The target was a PDZ domain-containing protein from Ovalentaria, shown here as what may be a single domain: MERRGRAGLQPAGAGEGGGWVLVEARLQGGAPWGFTVQGGLEHGQPLIISKVEEGGKADSVERPLLAGDEIIIINGVELSGYRQEAIALIKGSFKTLQLTVRRFLSTYFSCHLVKSGENSSFL

The starting binder was a nanobody, numbered sequentially along its chain: QVKLEESGGGLVQAGGSLRLSCAASGSTDNINSMGWFRQAPGKEREFVADIFLEIDRTYYADSVKGRFTIYRDNYKNTVYLQMNSLKPEDTAVYYCNAVDAKEEKQYWGQGTQVTVSS

Backbone model:
Amino acid sequence: MERRGRAGLQPAGAGEGGGWVLVEARLQGGAPWGFTVQGGLEHGQPLIISKVEEGGKADSVERPLLAGDEIIIINGVELSGYRQEAIALIKGSFKTLQLTVRRFLSTYFSCHLVKSGENSSFL
Amino acid sequence: QVKLEESGGGLVQAGGSLRLSCAASGSTDNINSMGWFRQAPGKEREFVADIFLEIDRTYYADSVKGRFTIYRDNYKNTVYLQMNSLKPEDTAVYYCNAVDAKEEKQYWGQGTQVTVSS
């Protein structure tokens, strides 16, 4: 299940808080990194983190990765958007993995359900 | 505190162009991104475009790709939205948004009306 931004009590409409932020995460210790990716330009979609393993490396850093984050930079390399490129870069990372993600900020408690059966890659 | 001031809205015929401006003032040192949202009557506010200031990376809603361009000035305190090939469905109040990454706070302008007549 994909986690959407943080929950809020205010109504959607005028105050639904649609801004985006870049978040950098630096993971250490080698694979598994503890997250799954979905989408990519192969499918006409952004490359999205679809799941973050509770207690895994991606969950255990100061600013954890979150479901719904769009991966845009891996180890300083700006992505084209293709998932296979991202997977290759991540699998080429041995002891450290640095990600920059684009994160939606929301004032509402919401779920962007990432539908089951979409092509996913656990990393 | 950050204050956002939009300008450049107005009435234009379909196929025309407008340029919106949004100037940020106040405590702007930690602003990570700036962008534009719009809200048509009876609809929810929707994302139009944003720019991440540190890396000059831009994003657009599918409905405006190829027609709208977001960019910033040399001082990074002002962003612009160049809107070309305007359509009646682009009619909305356009709101500037700025995001402070450190505190994860958002700031909004008061909005500027864009009306595209057929």

All structures and mutation effects described here came from computational prediction, and none was measured.

## Variant 1: I55Q+N97T

The first variant replaced the binder's hydrophobic Ile55 in CDR2 with polar glutamine, and Asn97 at the base of CDR3 with threonine. The starting design had no reliable docked position, so neither original residue had a known partner on the target.

The pair scored below the starting design, which remained the incumbent. The variant could not be placed reliably either, leaving no contacts to explain the drop.

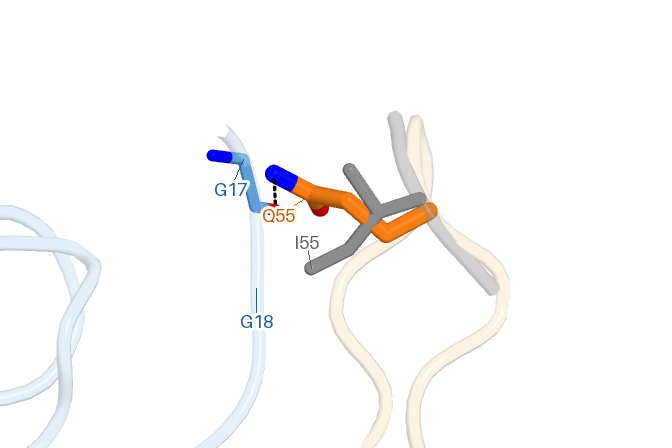
I55Q near target Gly17 and Gly18, with the old binder laid onto the new pose, the old side chain in gray, the new one in orange and target residues in blue. The close-ups each come from a single predicted structure, whose polar contacts are dashed; some don't hold up in repeat predictions, and the text doesn't count them.

## Variant 2: N97A

Here the binder's Asn97, still without a known contact, was trimmed to alanine. Predicted affinity decreased, and the binding mode stayed unresolved. Both replacements at this position had now appeared in weaker-scoring variants, which hinted that the asparagine was useful without revealing why.

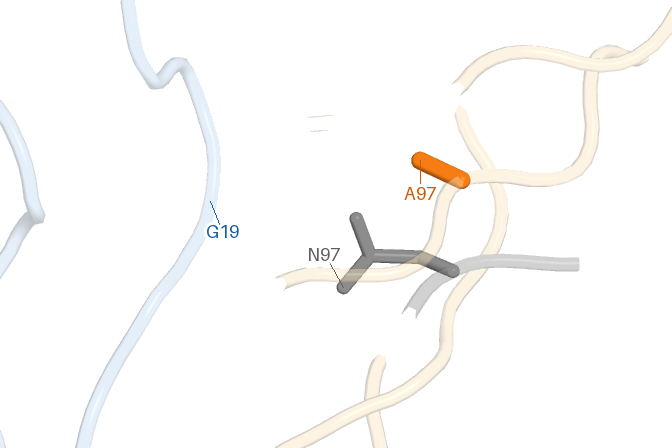
N97A, shown with target Gly19.

## Variant 3: F52D+Y59A+E104I

This variant removed two aromatic rings from CDR2, at Phe52 and Tyr59, and exchanged the acidic Glu104 in CDR3 for isoleucine. What these residues touched in the incumbent was unknown.

The combination was expected to reduce affinity. With no dependable model of the complex before or after, the loss could not be traced to any one mutation.

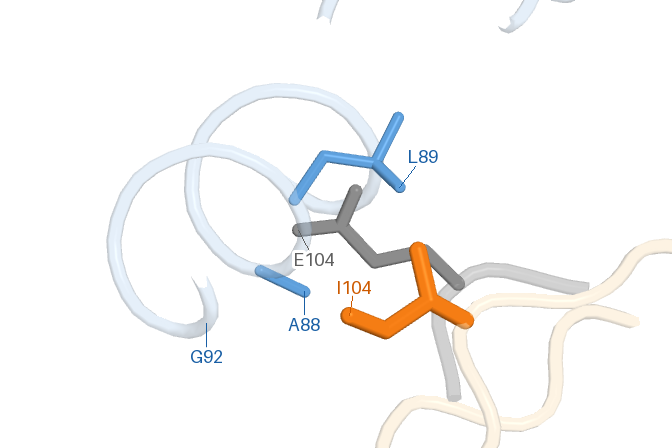
E104I beside target Ala88, Leu89 and Gly92, with the old binder laid onto the new pose.

## Variant 4: S33D+R57Y

The binder's Ser33 in CDR1 became aspartate and Arg57 in CDR2 became tyrosine, both changes making the nanobody more negative. Neither old residue had an established partner.

These mutations were predicted to weaken binding. The docking remained too uncertain to suggest a cause, and the starting design was kept.

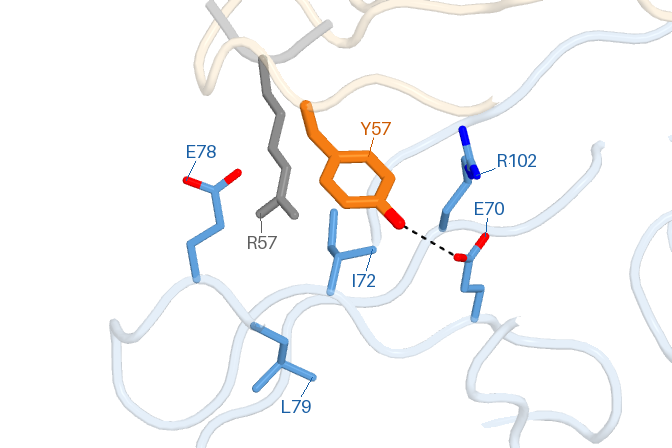
R57Y with target Glu70, Ile72, Glu78, Leu79 and Arg102.

## Variant 5: N32R+F52I+V99A

Each binder loop received a mutation: Asn32 in CDR1 became a long, charged arginine, Phe52 in CDR2 a smaller isoleucine, and Val99 in CDR3 an alanine. Again, the original residues had no assignable contacts.

Predicted affinity increased sharply, and this variant became the incumbent. For the first time, the nanobody settled into a well-defined position. Its Arg32 lay against target Leu22, Ile52 rested on target Leu22 and Ile72, and Ala99 met target Val21.

These target residues are hydrophobic and sit in strands. The smaller side chains at 52 and 99 may have let the binder approach them closely, while the hydrocarbon stem of arginine could have helped cover Leu22. Because the mutations arrived together, none could take the credit alone.

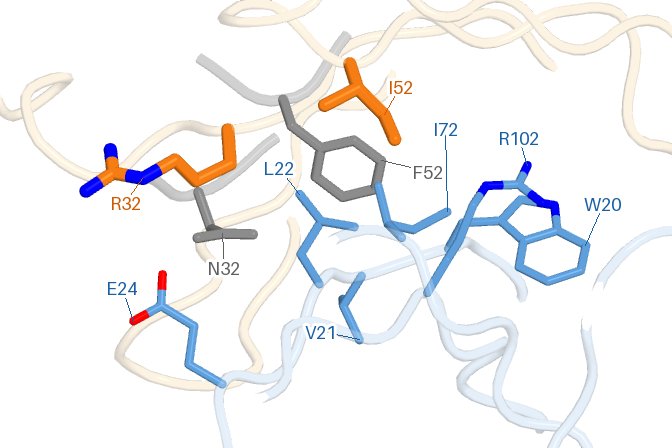
F52I and N32R among target Trp20, Val21, Leu22, Glu24, Ile72 and Arg102.

## Variant 6: A101S+E104R

In the new incumbent, CDR3 residue Ala101 pressed against target Leu22. The binder's Glu104 lay along target Val23 and Arg63 and formed salt bridges with Arg63 and Arg103. This variant added a hydroxyl at 101 and reversed the charge at 104.

It scored far below the incumbent and no longer docked convincingly. Putting an arginine between two target arginines would turn attraction into repulsion, making E104R the likelier cause. A polar serine beside Leu22 may have added to the cost.

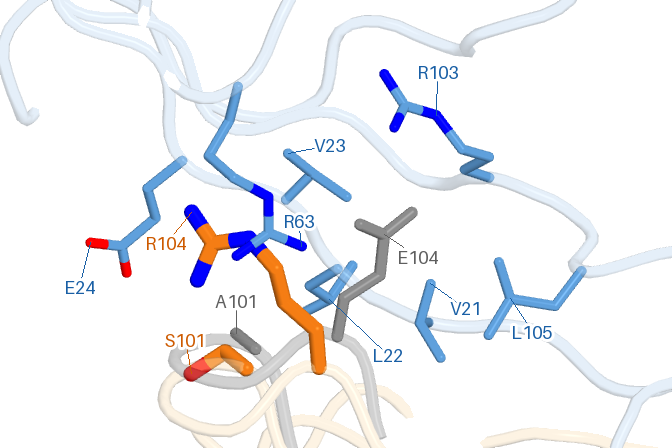
E104R and A101S near target Leu22, Val23, Arg63 and Arg103, with the variant laid onto the earlier design's pose.

## Variant 7: I55K+R57F

Two CDR2 residues shared the target's Glu78. Ile55 leaned on it, while Arg57 formed a salt bridge with it, hydrogen-bonded to the backbone of target Leu79 and contacted target Ile72. The mutations put lysine at 55 and phenylalanine at 57, effectively moving the positive charge along the loop.

Binding was predicted to weaken greatly, and the modelled complex became unreliable. Phenylalanine can supply neither of arginine's polar interactions, and a lysine two positions away apparently did not compensate.

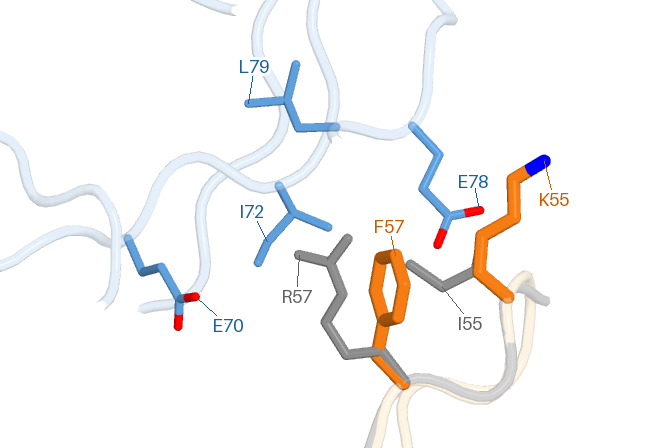
R57F and I55K near target Glu70, Ile72, Glu78 and Leu79, with the variant laid onto the earlier design's pose.

## Variant 8: D56N

The binder's Asp56, in CDR2, had no consistent contact with the target. Changing it to asparagine removed a negative charge while keeping nearly the same shape.

This mutation was expected to enhance affinity, and it was carried forward. Asn56 made no lasting contact either, so the interface offered no direct explanation. One possibility was that a less negative loop sat more comfortably near the target's acidic Glu70 and Glu78.

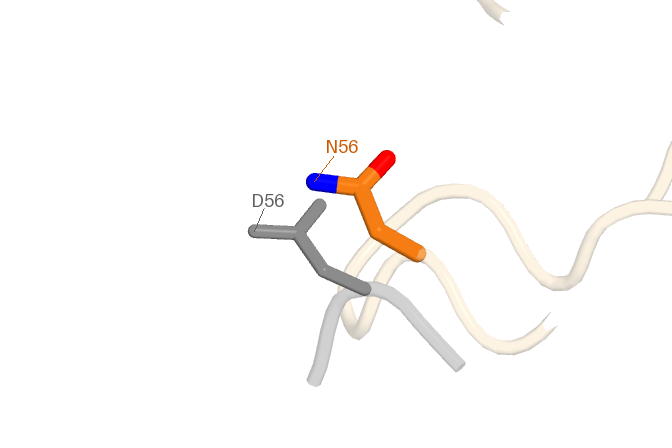
D56N, with no target residue close enough to be drawn.

## Variant 9: S33A+I52L

The binder's Ser33 only grazed target Trp20, whereas Ile52 sat against target Leu22 and Ile72. Both substitutions were chemically modest: serine lost its hydroxyl, and isoleucine became its isomer leucine.

Predicted affinity decreased steeply, and the binder's placement became uncertain. Leucine branches farther from the backbone than isoleucine, so it may have fitted the hydrophobic patch poorly. The lost polar group at 33 could also have mattered, and this variant did not separate the two.

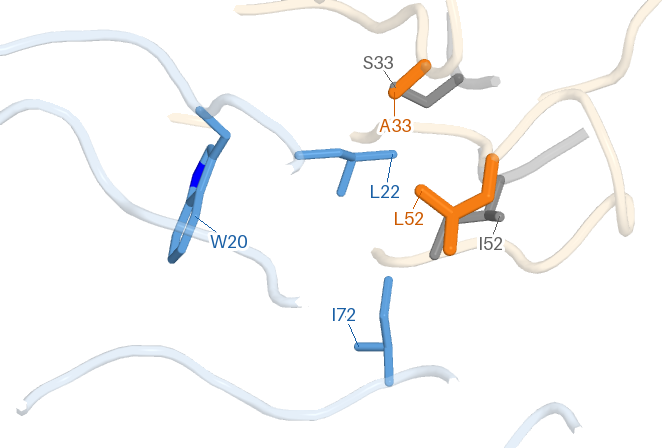
I52L and S33A with target Trp20, Leu22 and Ile72.

## Variant 10: K105M

Lys105 in the binder's CDR3 made only marginal contact with target Val21. Methionine offered a similarly long, flexible side chain without the charge.

The variant scored well below the incumbent and had no trustworthy docked position. So light a contact did not explain so large an effect. The lysine may have helped maintain the loop's shape or charge balance.

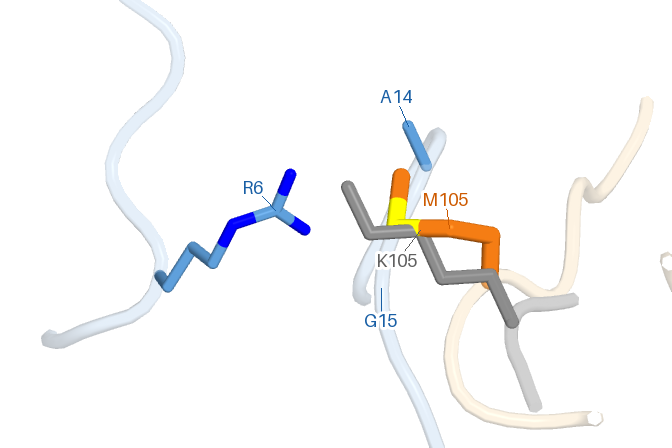
K105M near target Arg6, Ala14 and Gly15, with the variant laid onto the earlier design's pose.

## Variant 11: Y59W+Q106F+Y107N

The binder's Tyr59 in CDR2 hydrogen-bonded to target Glu70 and lay against both Glu70 and Arg102. In CDR3, Gln106 hydrogen-bonded to the backbone of target Gly19 and contacted Gly19 and Val21, while Tyr107 brushed target Ala14. The three became tryptophan, phenylalanine and asparagine, respectively.

Together they were expected to reduce affinity substantially, and the model lost its clear binding mode. Two hydrogen bonds were probably at stake: tryptophan lacks tyrosine's hydroxyl, and phenylalanine has no polar group to offer a backbone. The added bulk may also have been hard to accommodate.

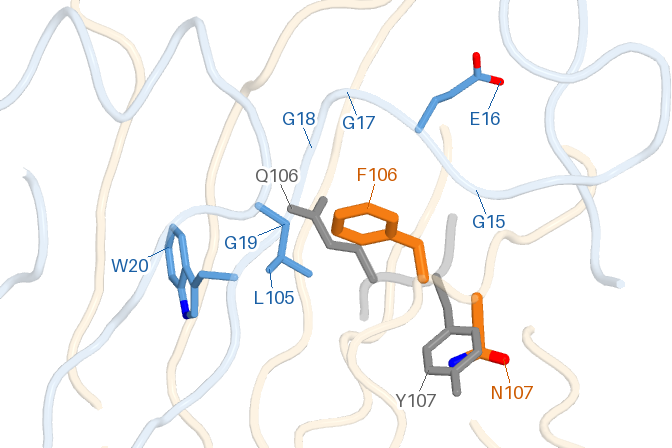
Q106F and Y107N beside target residues Gly15 through Trp20 and Leu105.

## Variant 12: S33N+K102L

This variant lengthened the binder's Ser33, which lightly touched target Trp20, to asparagine. It also put leucine in place of CDR3 residue Lys102, whose backbone hydrogen-bonded to target Arg63.

The pair was predicted to strengthen binding considerably and became the new incumbent. Asn33 now hydrogen-bonded to the backbone of target Trp20, while Leu102 kept only a faint contact with Arg63. Neighboring contacts shifted too. The binder's Gln106 moved its hydrogen bond from the backbone of Gly19 to that of Trp20, and Glu104 gained packing against Arg63. Framework residues Phe37 and Trp108 lost their contacts with target Gly18 and Gly19, respectively.

Asparagine's longer reach plausibly let it engage a strand backbone that serine could not. Removing a positive charge beside target Arg63 may also have helped, and either mutation could have driven the gain.

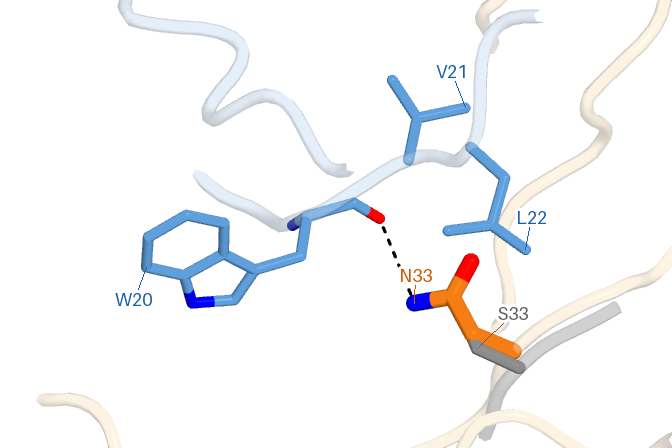
S33N with target Trp20, Val21 and Leu22.

## Variant 13: A101Y+L102W

Two large aromatic residues went into CDR3. They replaced Ala101, which contacted target Leu22 and hydrogen-bonded through its backbone to target Arg63, and Leu102, which only skimmed Arg63.

Predicted affinity decreased. Tyr101 kept both of alanine's interactions and also reached target Glu24, while Trp102 remained at the fringe of Arg63. The contacts therefore did not account for the decline, though the extra bulk may have strained the loop.

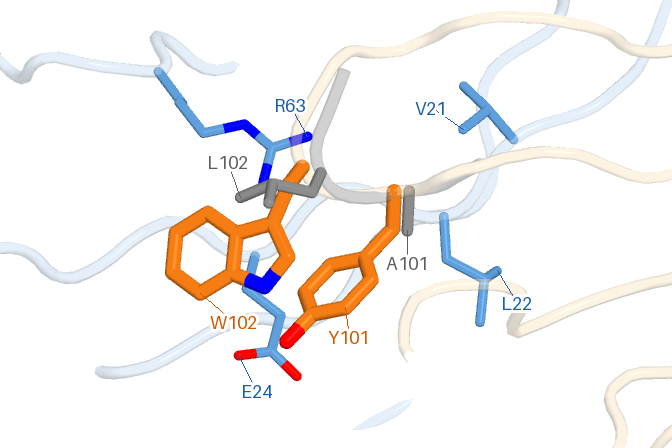
A101Y and L102W with target Val21, Leu22, Glu24 and Arg63.

## Variant 14: I55T+R57K+Y59F

Three fairly conservative mutations altered CDR2. Ile55, resting on target Glu78, became threonine. Arg57, with its salt bridge to Glu78 and hydrogen bond to the Leu79 backbone, became lysine. Tyr59, which hydrogen-bonded to target Glu70 and packed against Glu70 and Arg102, became phenylalanine.

The variant scored far below the incumbent. Thr55 still contacted Glu78, but Lys57 lost both polar interactions and hardly reached that residue. Phe59 held on to Arg102 while losing Glu70, and the binder's unchanged Ile52 slipped off target Ile72.

Positive charge alone thus seemed insufficient at 57, where arginine's broad guanidinium group can engage two partners at once. The missing hydroxyl at 59 probably compounded the loss.

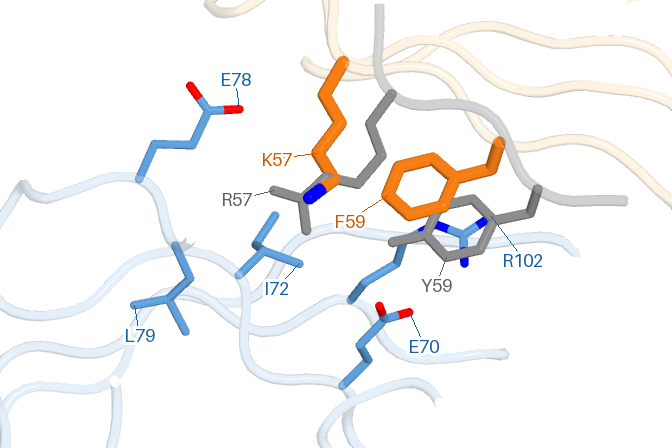
Y59F and R57K with target Glu70, Ile72, Glu78, Leu79 and Arg102.

## Variant 15: R32T+R57L

Two binder arginines were exchanged for shorter, neutral residues. Arg32 in CDR1 had covered target Leu22, and Arg57 in CDR2 had engaged target Glu78 and the Leu79 backbone.

The change was predicted to weaken binding severely, and no reliable complex emerged. Leucine could not reproduce the polar bonds at 57, and threonine may have been too short to reach Leu22. Every replacement of Arg57 had fared poorly, although each came with other mutations.

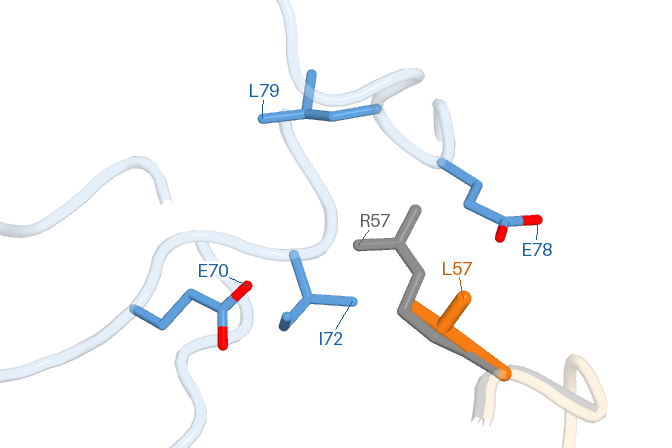
R57L near target Glu70, Ile72, Glu78 and Leu79, with the variant laid onto the earlier design's pose.

## What the predictions favored

The best design was variant 12, which carried N32R+S33N+F52I+D56N+V99A+K102L. It scored far above the starting nanobody and had a confidently predicted interface.

Its sequence was: QVKLEESGGGLVQAGGSLRLSCAASGSTDNIRNMGWFRQAPGKEREFVADIILEINRTYYADSVKGRFTIYRDNYKNTVYLQMNSLKPEDTAVYYCNAADALEEKQYWGQGTQVTVSS

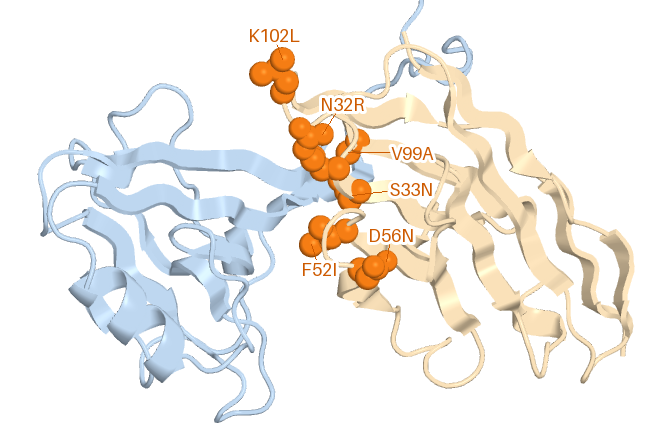
The final complex, with the target in pale blue, the binder in pale orange and side chains that differ from the start as orange spheres.

The predictions favored close nonpolar packing on the target's Val21, Leu22 and Ile72. The binder supplied it with isoleucine at 52, small alanines at 99 and 101, and a long arginine at 32. Alongside this patch, the backbone of target Trp20 suited the amide side chains of Asn33 and Gln106. Binder Phe47 packed against Trp20, while Phe37, Gln106, Tyr107 and Trp108 held the glycine-rich stretch from target Gly13 to Gly19.

Around that center, the models favored closely matched polar partners. Binder Arg57 served target Glu78 and the Leu79 backbone, with Ile55 packed beside it, and the hydroxyl of Tyr59 served target Glu70. The target's arginines called for acidic residues, with binder Asp50 facing Arg102 and Glu104 bridging Arg63 and Arg103. Just off the interface, neutral asparagine was preferred to aspartate at binder position 56.

The predictions argued against positive charge at binder position 104, extra bulk at 101 and 102, methionine in place of Lys105, and replacement of Arg57 or Tyr59, even with similar residues. Most of these cautions came from combined mutations, so they applied more firmly to the combinations than to any single change.